The binder covers a mixed surface on a YopX protein domain-containing protein from Kurthia, where hydrophobic side chains from strands, loops and a short helix lie alongside polar and acidic ones. It is a minibinder of 76 residues.

Target sequence: MFKIEFIEEGISIRKIILKNLKTCTEEICFDHTMLLSFRNFRFMEIGETYCCKLFLSGKVTADGETYRFNRYVSIGTQHFCEIVNFKGDIYYIEDFHMKNHCKFIRFHVERKDLIQVGEIIHPILSE

Starting binder sequence: QSSLGFYRLGDVIVYPIKLGRNLFVILKNKEGEIKSFKLRYKEMVSDEKIEELIEKVRGMSFDEQAEFFKKLKEEQ

Co-folded model of the target and the binder:
Amino acid sequence: MFKIEFIEEGISIRKIILKNLKTCTEEICFDHTMLLSFRNFRFMEIGETYCCKLFLSGKVTADGETYRFNRYVSIGTQHFCEIVNFKGDIYYIEDFHMKNHCKFIRFHVERKDLIQVGEIIHPILSE
Amino acid sequence: QSSLGFYRLGDVIVYPIKLGRNLFVILKNKEGEIKSFKLRYKEMVSDEKIEELIEKVRGMSFDEQAEFFKKLKEEQ
Repeated sequence: MFKIEFIEEGISIRKIILKNLKTCTEEICFDHTMLLSFRNFRFMEIGETYCCKLFLSGKVTADGETYRFNRYVSIGTQHFCEIVNFKGDIYYIEDFHMKNHCKFIRFHVERKDLIQVGEIIHPILSE
Repeated sequence: QSSLGFYRLGDVIVYPIKLGRNLFVILKNKEGEIKSFKLRYKEMVSDEKIEELIEKVRGMSFDEQAEFFKKLKEEQ
């Protein structure tokens, strides 16, 4: 569950600041759904709380932050790895990052993107 | 990369949305007509890849850009 702390509006991209109510982590992420006529995230409002899923763009690197692999998961029609940091923050990465049954991954995060808010899944993940 | 998430190419506005291996390209002309294309790659979509595609369609009309991305999707 995340509380919406701040929304910086844009034409196609919004910057969203979320607070994870379980871990107290503040997240800076992006909403790329603004130009979509259907199944977008425009309904999010500052101060409201939603179940959110965050996708991480980045690279596996030796100096990256450590995450525990939790499970493989389908979101829409695509497959991801669910990973968890030591605080209990949950994130999603492309499944090709996890090879050969690794329990941990060092990952350098470049960008965080909203892929699901409540029951609404980002349309780029649906077919 | 555009800081506003779009590229203005004459009378066409191009909105590339990347997420992992997925690229969703939205084209809008001055009359408000919209066409979109979903592309999926074998590796992460980079900003450099987006810039490459933008340069390939720079100078094309709306219909020419739409045909370019349609053909690119068919080659997937």

All structures and outcomes here are computed predictions, untested by experiment. Each trial mutates the running best, which is initially the starting design.

Trial 1 makes M44E in a binder loop, where methionine rests against the target's F55, S57, E94 and F96. In the prediction, the mutation seems favorable to binding, and it is carried forward. Glutamate keeps only the S57 contact and adds a hydrogen bond there. The gain could come from that bond or simply from removing the methionine.

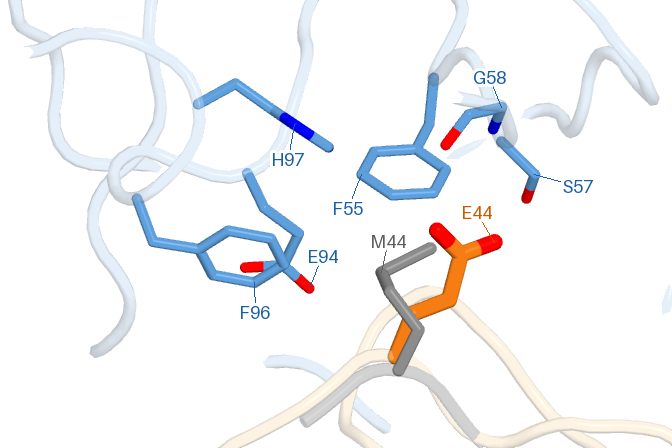
M44E, with the old side chain in gray, the new one in orange, and target residues including F55, S57, E94 and F96 in blue. Dashes in these pictures mark polar contacts in a single prediction; only those that persist from model to model count as bonds in the text.

Trial 2 tries Y15L/R21E. Binder Y15, on strand 2, touches target S12 and L35, while the loop residue R21 forms salt bridges with target E94 and D95 and leans on F96. Adding the pair is predicted to make binding far weaker, and it is dropped. No reliable bound arrangement emerges. Repulsion between the new glutamate and the target's acids is plausible, though Y15L may contribute.

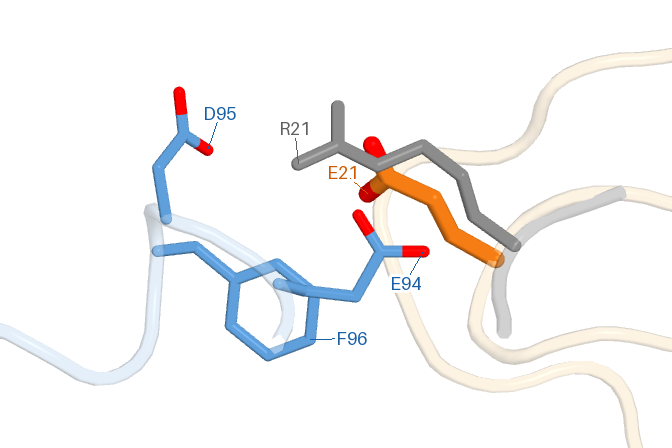
R21E beside target E94, D95 and F96.

Trial 3 is K38N/E44K. Binder K38, on strand 4, hydrogen-bonds to the backbone of target I124 and S126, and binder E44 to target S57. Once these mutations are introduced, the design becomes a much weaker binder in the model, so the running best stands. The placement is too uncertain to read contacts, and the shortening at 38 cannot be separated from the charge reversal at 44.

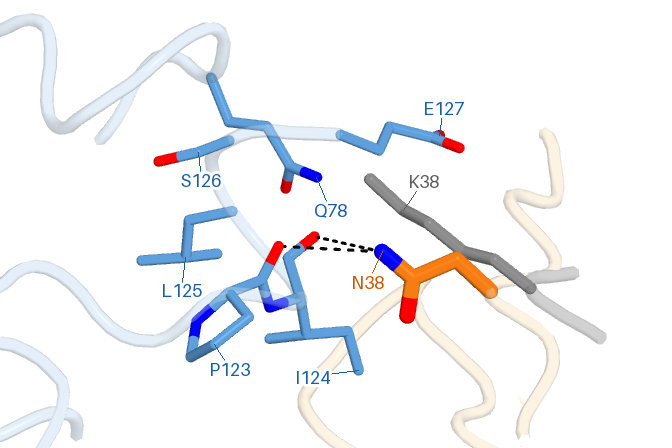
K38N with target Q78 and the stretch from P123 to E127.

Trial 4, R21Y/R40M, replaces the arginine paired with target E94 and D95 and a strand 4 arginine that hydrogen-bonds to target Q78. Predicted affinity stands far below that of the running best, and neither mutation is kept. The binder finds no convincing position, perhaps because two polar attachments go at once.

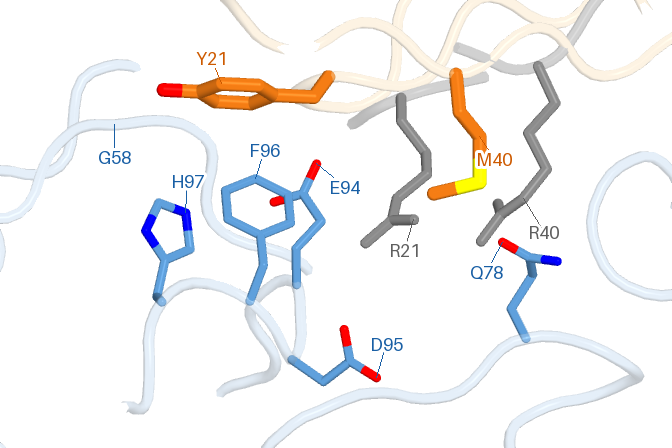
R21Y/R40M with target Q78, E94, D95 and F96.

Trial 5 makes F24L on strand 3, where the ring lies against target L36 and I124. The model suggests this renders the binder more potent at binding, and it joins M44E in the running best. Leucine holds on to I124 and lets go of L36. An improvement with less contact may mean that the ring fits this spot awkwardly.

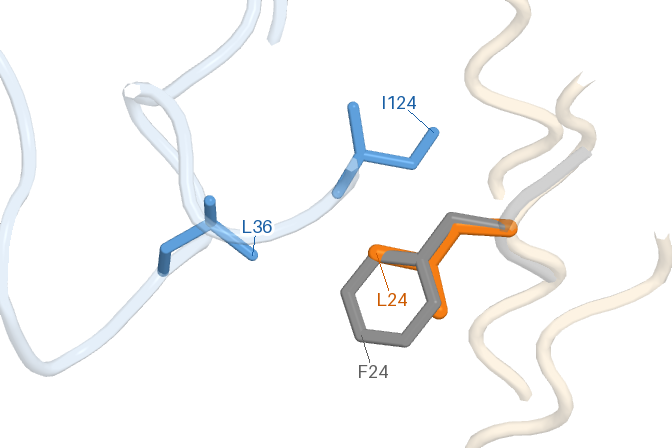
F24L next to target L36 and I124.

Trial 6 combines Y15E/E44Y. Binder Y15 touches target S12 and L35, while binder E44 now sits against target S57 and bonds to the G58 backbone, near the like charge of E110. The combination seems unfavorable to modelled binding and is set aside. The new glutamate retains only L35, and the new tyrosine meets target E94 and F96 and hydrogen-bonds to H97. Charge beside a leucine or renewed bulk at 44 could each be the cost.

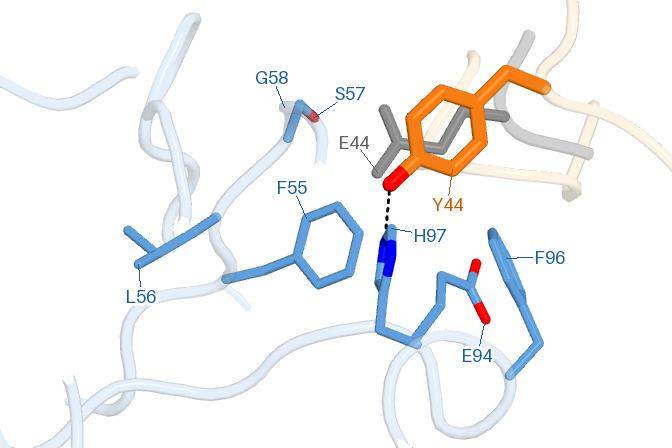
E44Y among target S57, G58, E94, F96 and H97.

Trial 7, K38R, changes the lysine bonded to the backbone of target I124 and S126. Binding is expected to be essentially no different, so lysine stays. Arginine bonds to the backbone of target P123, I124 and E127, apparently trading one serviceable arrangement for another.

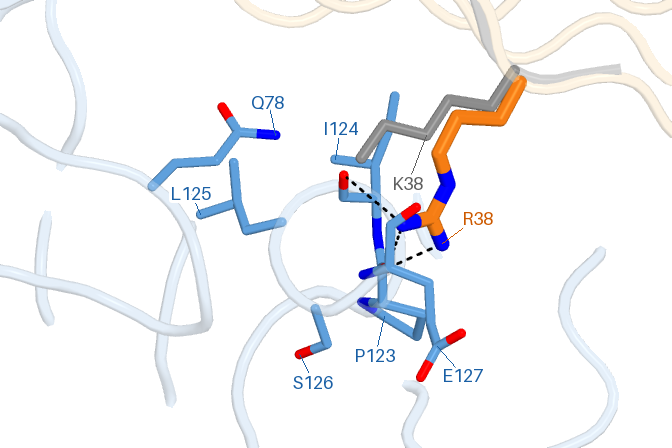
K38R alongside target P123, I124, S126 and E127.

Trial 8 introduces G20M/L23Y. The binder's loop glycine only grazes target F55 and E94, and its strand 3 leucine hardly reaches target I124. With both mutations in, the design becomes a far weaker predicted binder and is discarded. There is no trustworthy complex to inspect. Larger side chains may crowd the interface, or the loop may need glycine's backbone freedom.

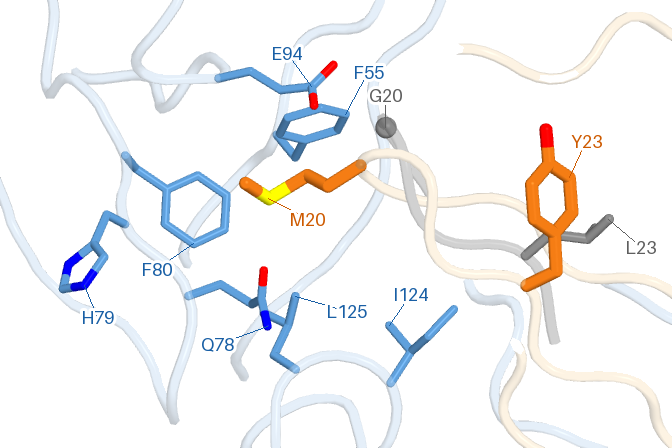
G20M/L23Y with target F55, E94 and I124.

Trial 9 makes F6T in the binder's N-terminal loop, where phenylalanine just brushes target I11. Computed affinity stands about level with that of the running best, which is retained. Threonine makes similarly faint contact with target S12, and binder G5 loses its backbone bond to that serine. The ring probably contributes little.

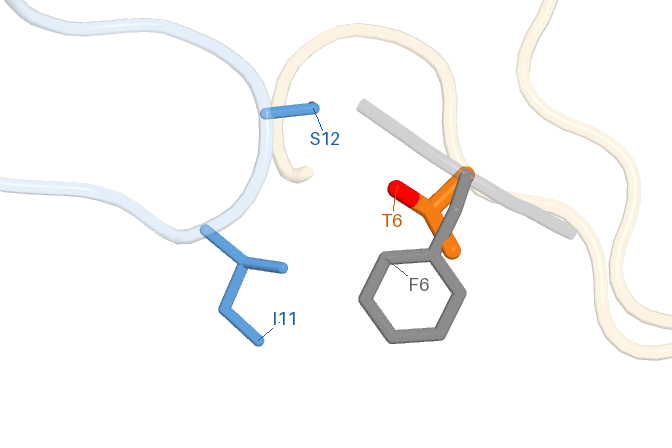
F6T near target I11 and S12.

Trial 10, E44A, removes the carboxylate lying by target S57 and the G58 backbone. The predicted binder is about equally potent, and glutamate stays. Alanine loses both contacts and only skims target F96. This suggests that the gain in trial 1 owes more to losing methionine than to hydrogen bonding, although relief of repulsion from target E110 could offset the lost bond.

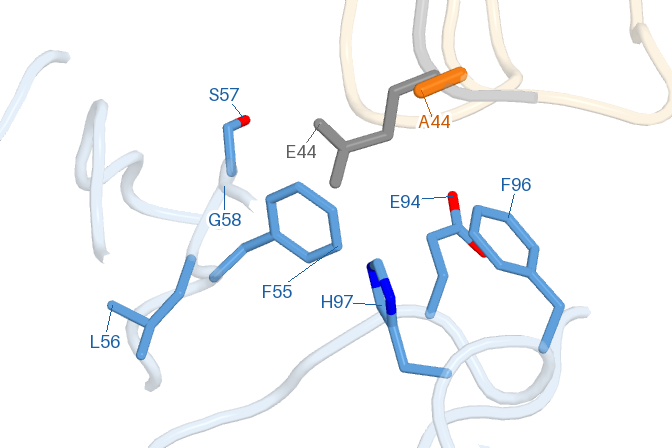
E44A with target S57, G58 and F96.

Trial 11 places L19M on strand 2, where leucine nestles among target F55, I115, H122 and I124. The change appears unfavorable to predicted binding and is not kept. Methionine touches the same residues, so the local contacts do not explain the loss. Perhaps branched leucine fits better and gives up less flexibility on burial.

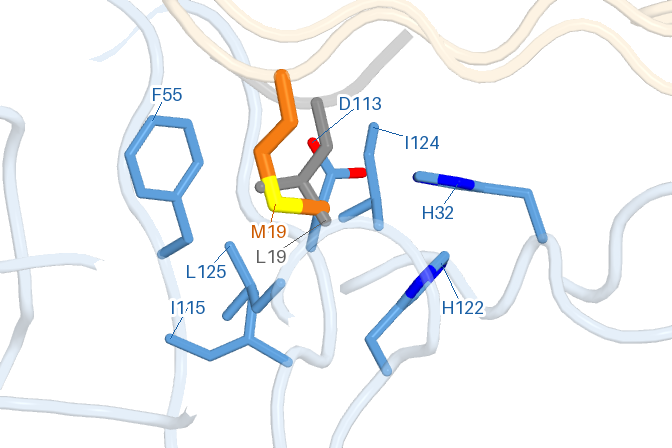
L19M among target F55, I115, H122 and I124.

Trial 12 is G5E/K38P. Binder G5 makes a backbone hydrogen bond to target S12, and binder K38 bonds to the backbone of target I124 and S126. Adding both should leave modelled binding much the same, and neither is adopted. Glutamate hydrogen-bonds to target S12 and touches I13, while proline gives up the lysine's bonds and rests on target E127. Those bonds look dispensable, unless the two mutations cancel.

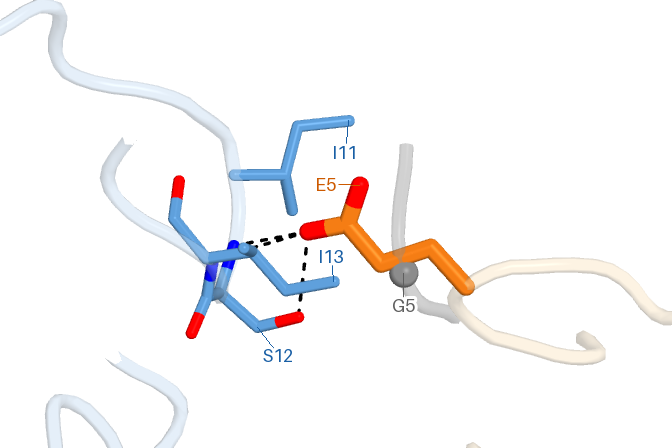
G5E beside target I11, S12 and I13.

Trial 13, R40K, alters the arginine that both lies against target Q78 and hydrogen-bonds to it. Once lysine is introduced, the binder is predicted to be weaker, so arginine remains. Lysine keeps a hydrogen bond but loses the packing, which suggests that the broad guanidinium group supplies something beyond charge.

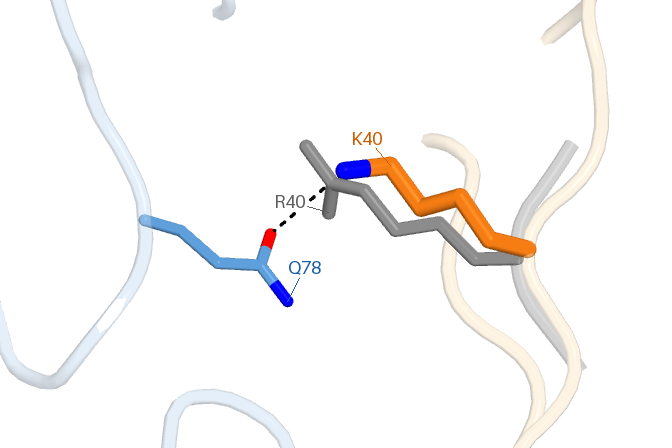
R40K next to target Q78.

Trial 14 makes R21K, where arginine forms salt bridges with target E94 and D95 and touches F96. Predicted affinity falls below that of the running best, and the mutation is dropped. Lysine preserves the F96 contact and a backbone bond to E94, but neither salt bridge. Arginine's reach and forked tip probably suit these acids better.

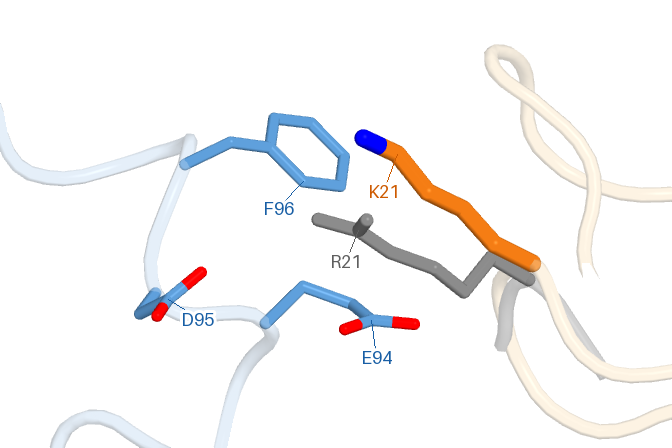
R21K with target E94, D95 and F96.

Trial 15, N22Q, lengthens a strand 3 amide that hydrogen-bonds to target Q78 and touches I124. This is expected to render the binder less potent, and asparagine stays. Glutamine keeps I124 but loses Q78, and binder R21 loses its bridge to target D95. The extra methylene likely puts the amide out of register.

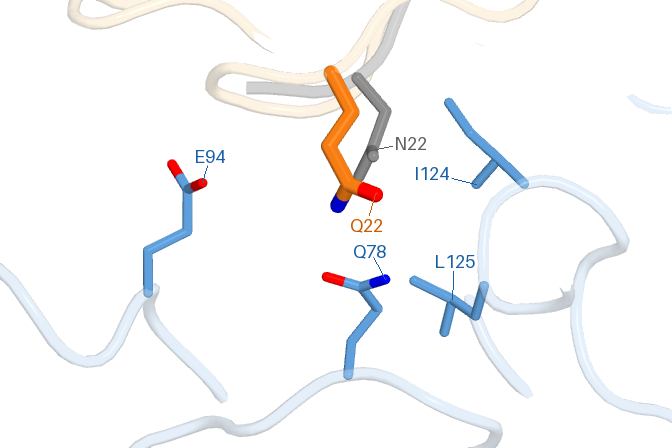
N22Q with target Q78, E94, I124 and L125.

Trial 16 pairs L24E/K28R on strand 3. The leucine touches target I124, while the lysine has no lasting contact with the target. The pair seems favorable to computed binding and is carried forward. Glutamate lies against target L36 and I124, presumably through its methylenes. Binder I17 also gains target L36, and binder L19 gains target D113 and L125, while backbone bonds to target S12 and R111 disappear. Position 24 is the likelier contributor, but neither mutation is tested alone.

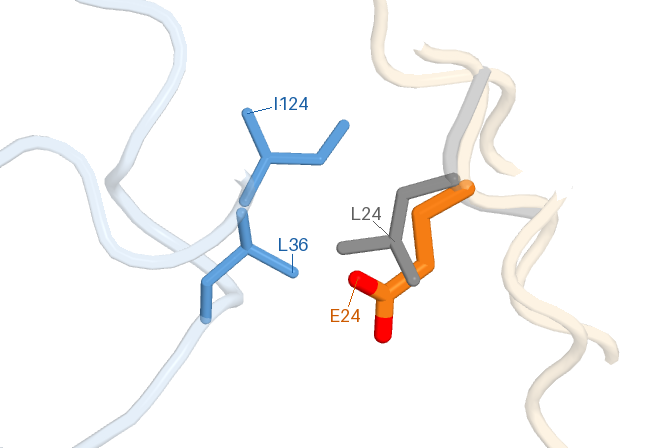
L24E beside target L36 and I124.

The best design overall is M44E/F24E/K28R relative to the start. It is predicted to bind far better than the starting design, with a confidently modelled interface.

Final binder sequence: QSSLGFYRLGDVIVYPIKLGRNLEVILRNKEGEIKSFKLRYKEEVSDEKIEELIEKVRGMSFDEQAEFFKKLKEEQ

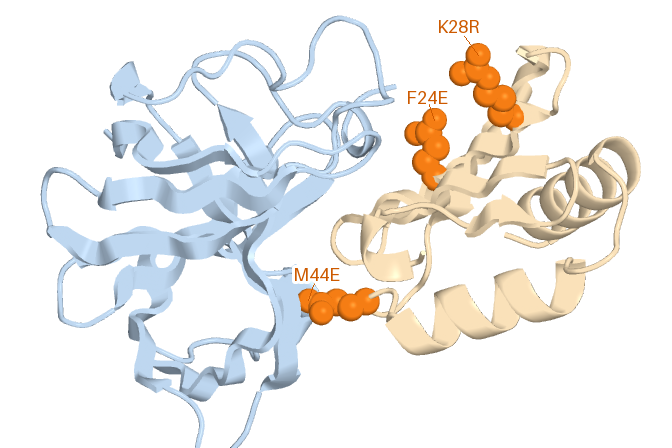
The whole final complex, with the target in pale blue, the binder in pale orange, and side chains that differ from the start as orange spheres.

The predictions favor an interface built around binder positions 19, 21, 22 and 40. They prefer leucine at 19 against target F55, I115 and I124, arginine at 21 bridging target E94 and D95, and asparagine at 22 with arginine at 40 holding target Q78. Even conservative replacements at these positions weaken predicted binding.

At binder position 24, the predictions favor leucine over phenylalanine, and glutamate further still when accompanied by R28. At 44, glutamate does better than methionine and alanine does about as well as glutamate, while 6 and 38 tolerate some variation. Combinations that remove the binder's R21, enlarge its G20 and L23, or pair K38N with E44K are the main ones to avoid, since each brings a large predicted loss.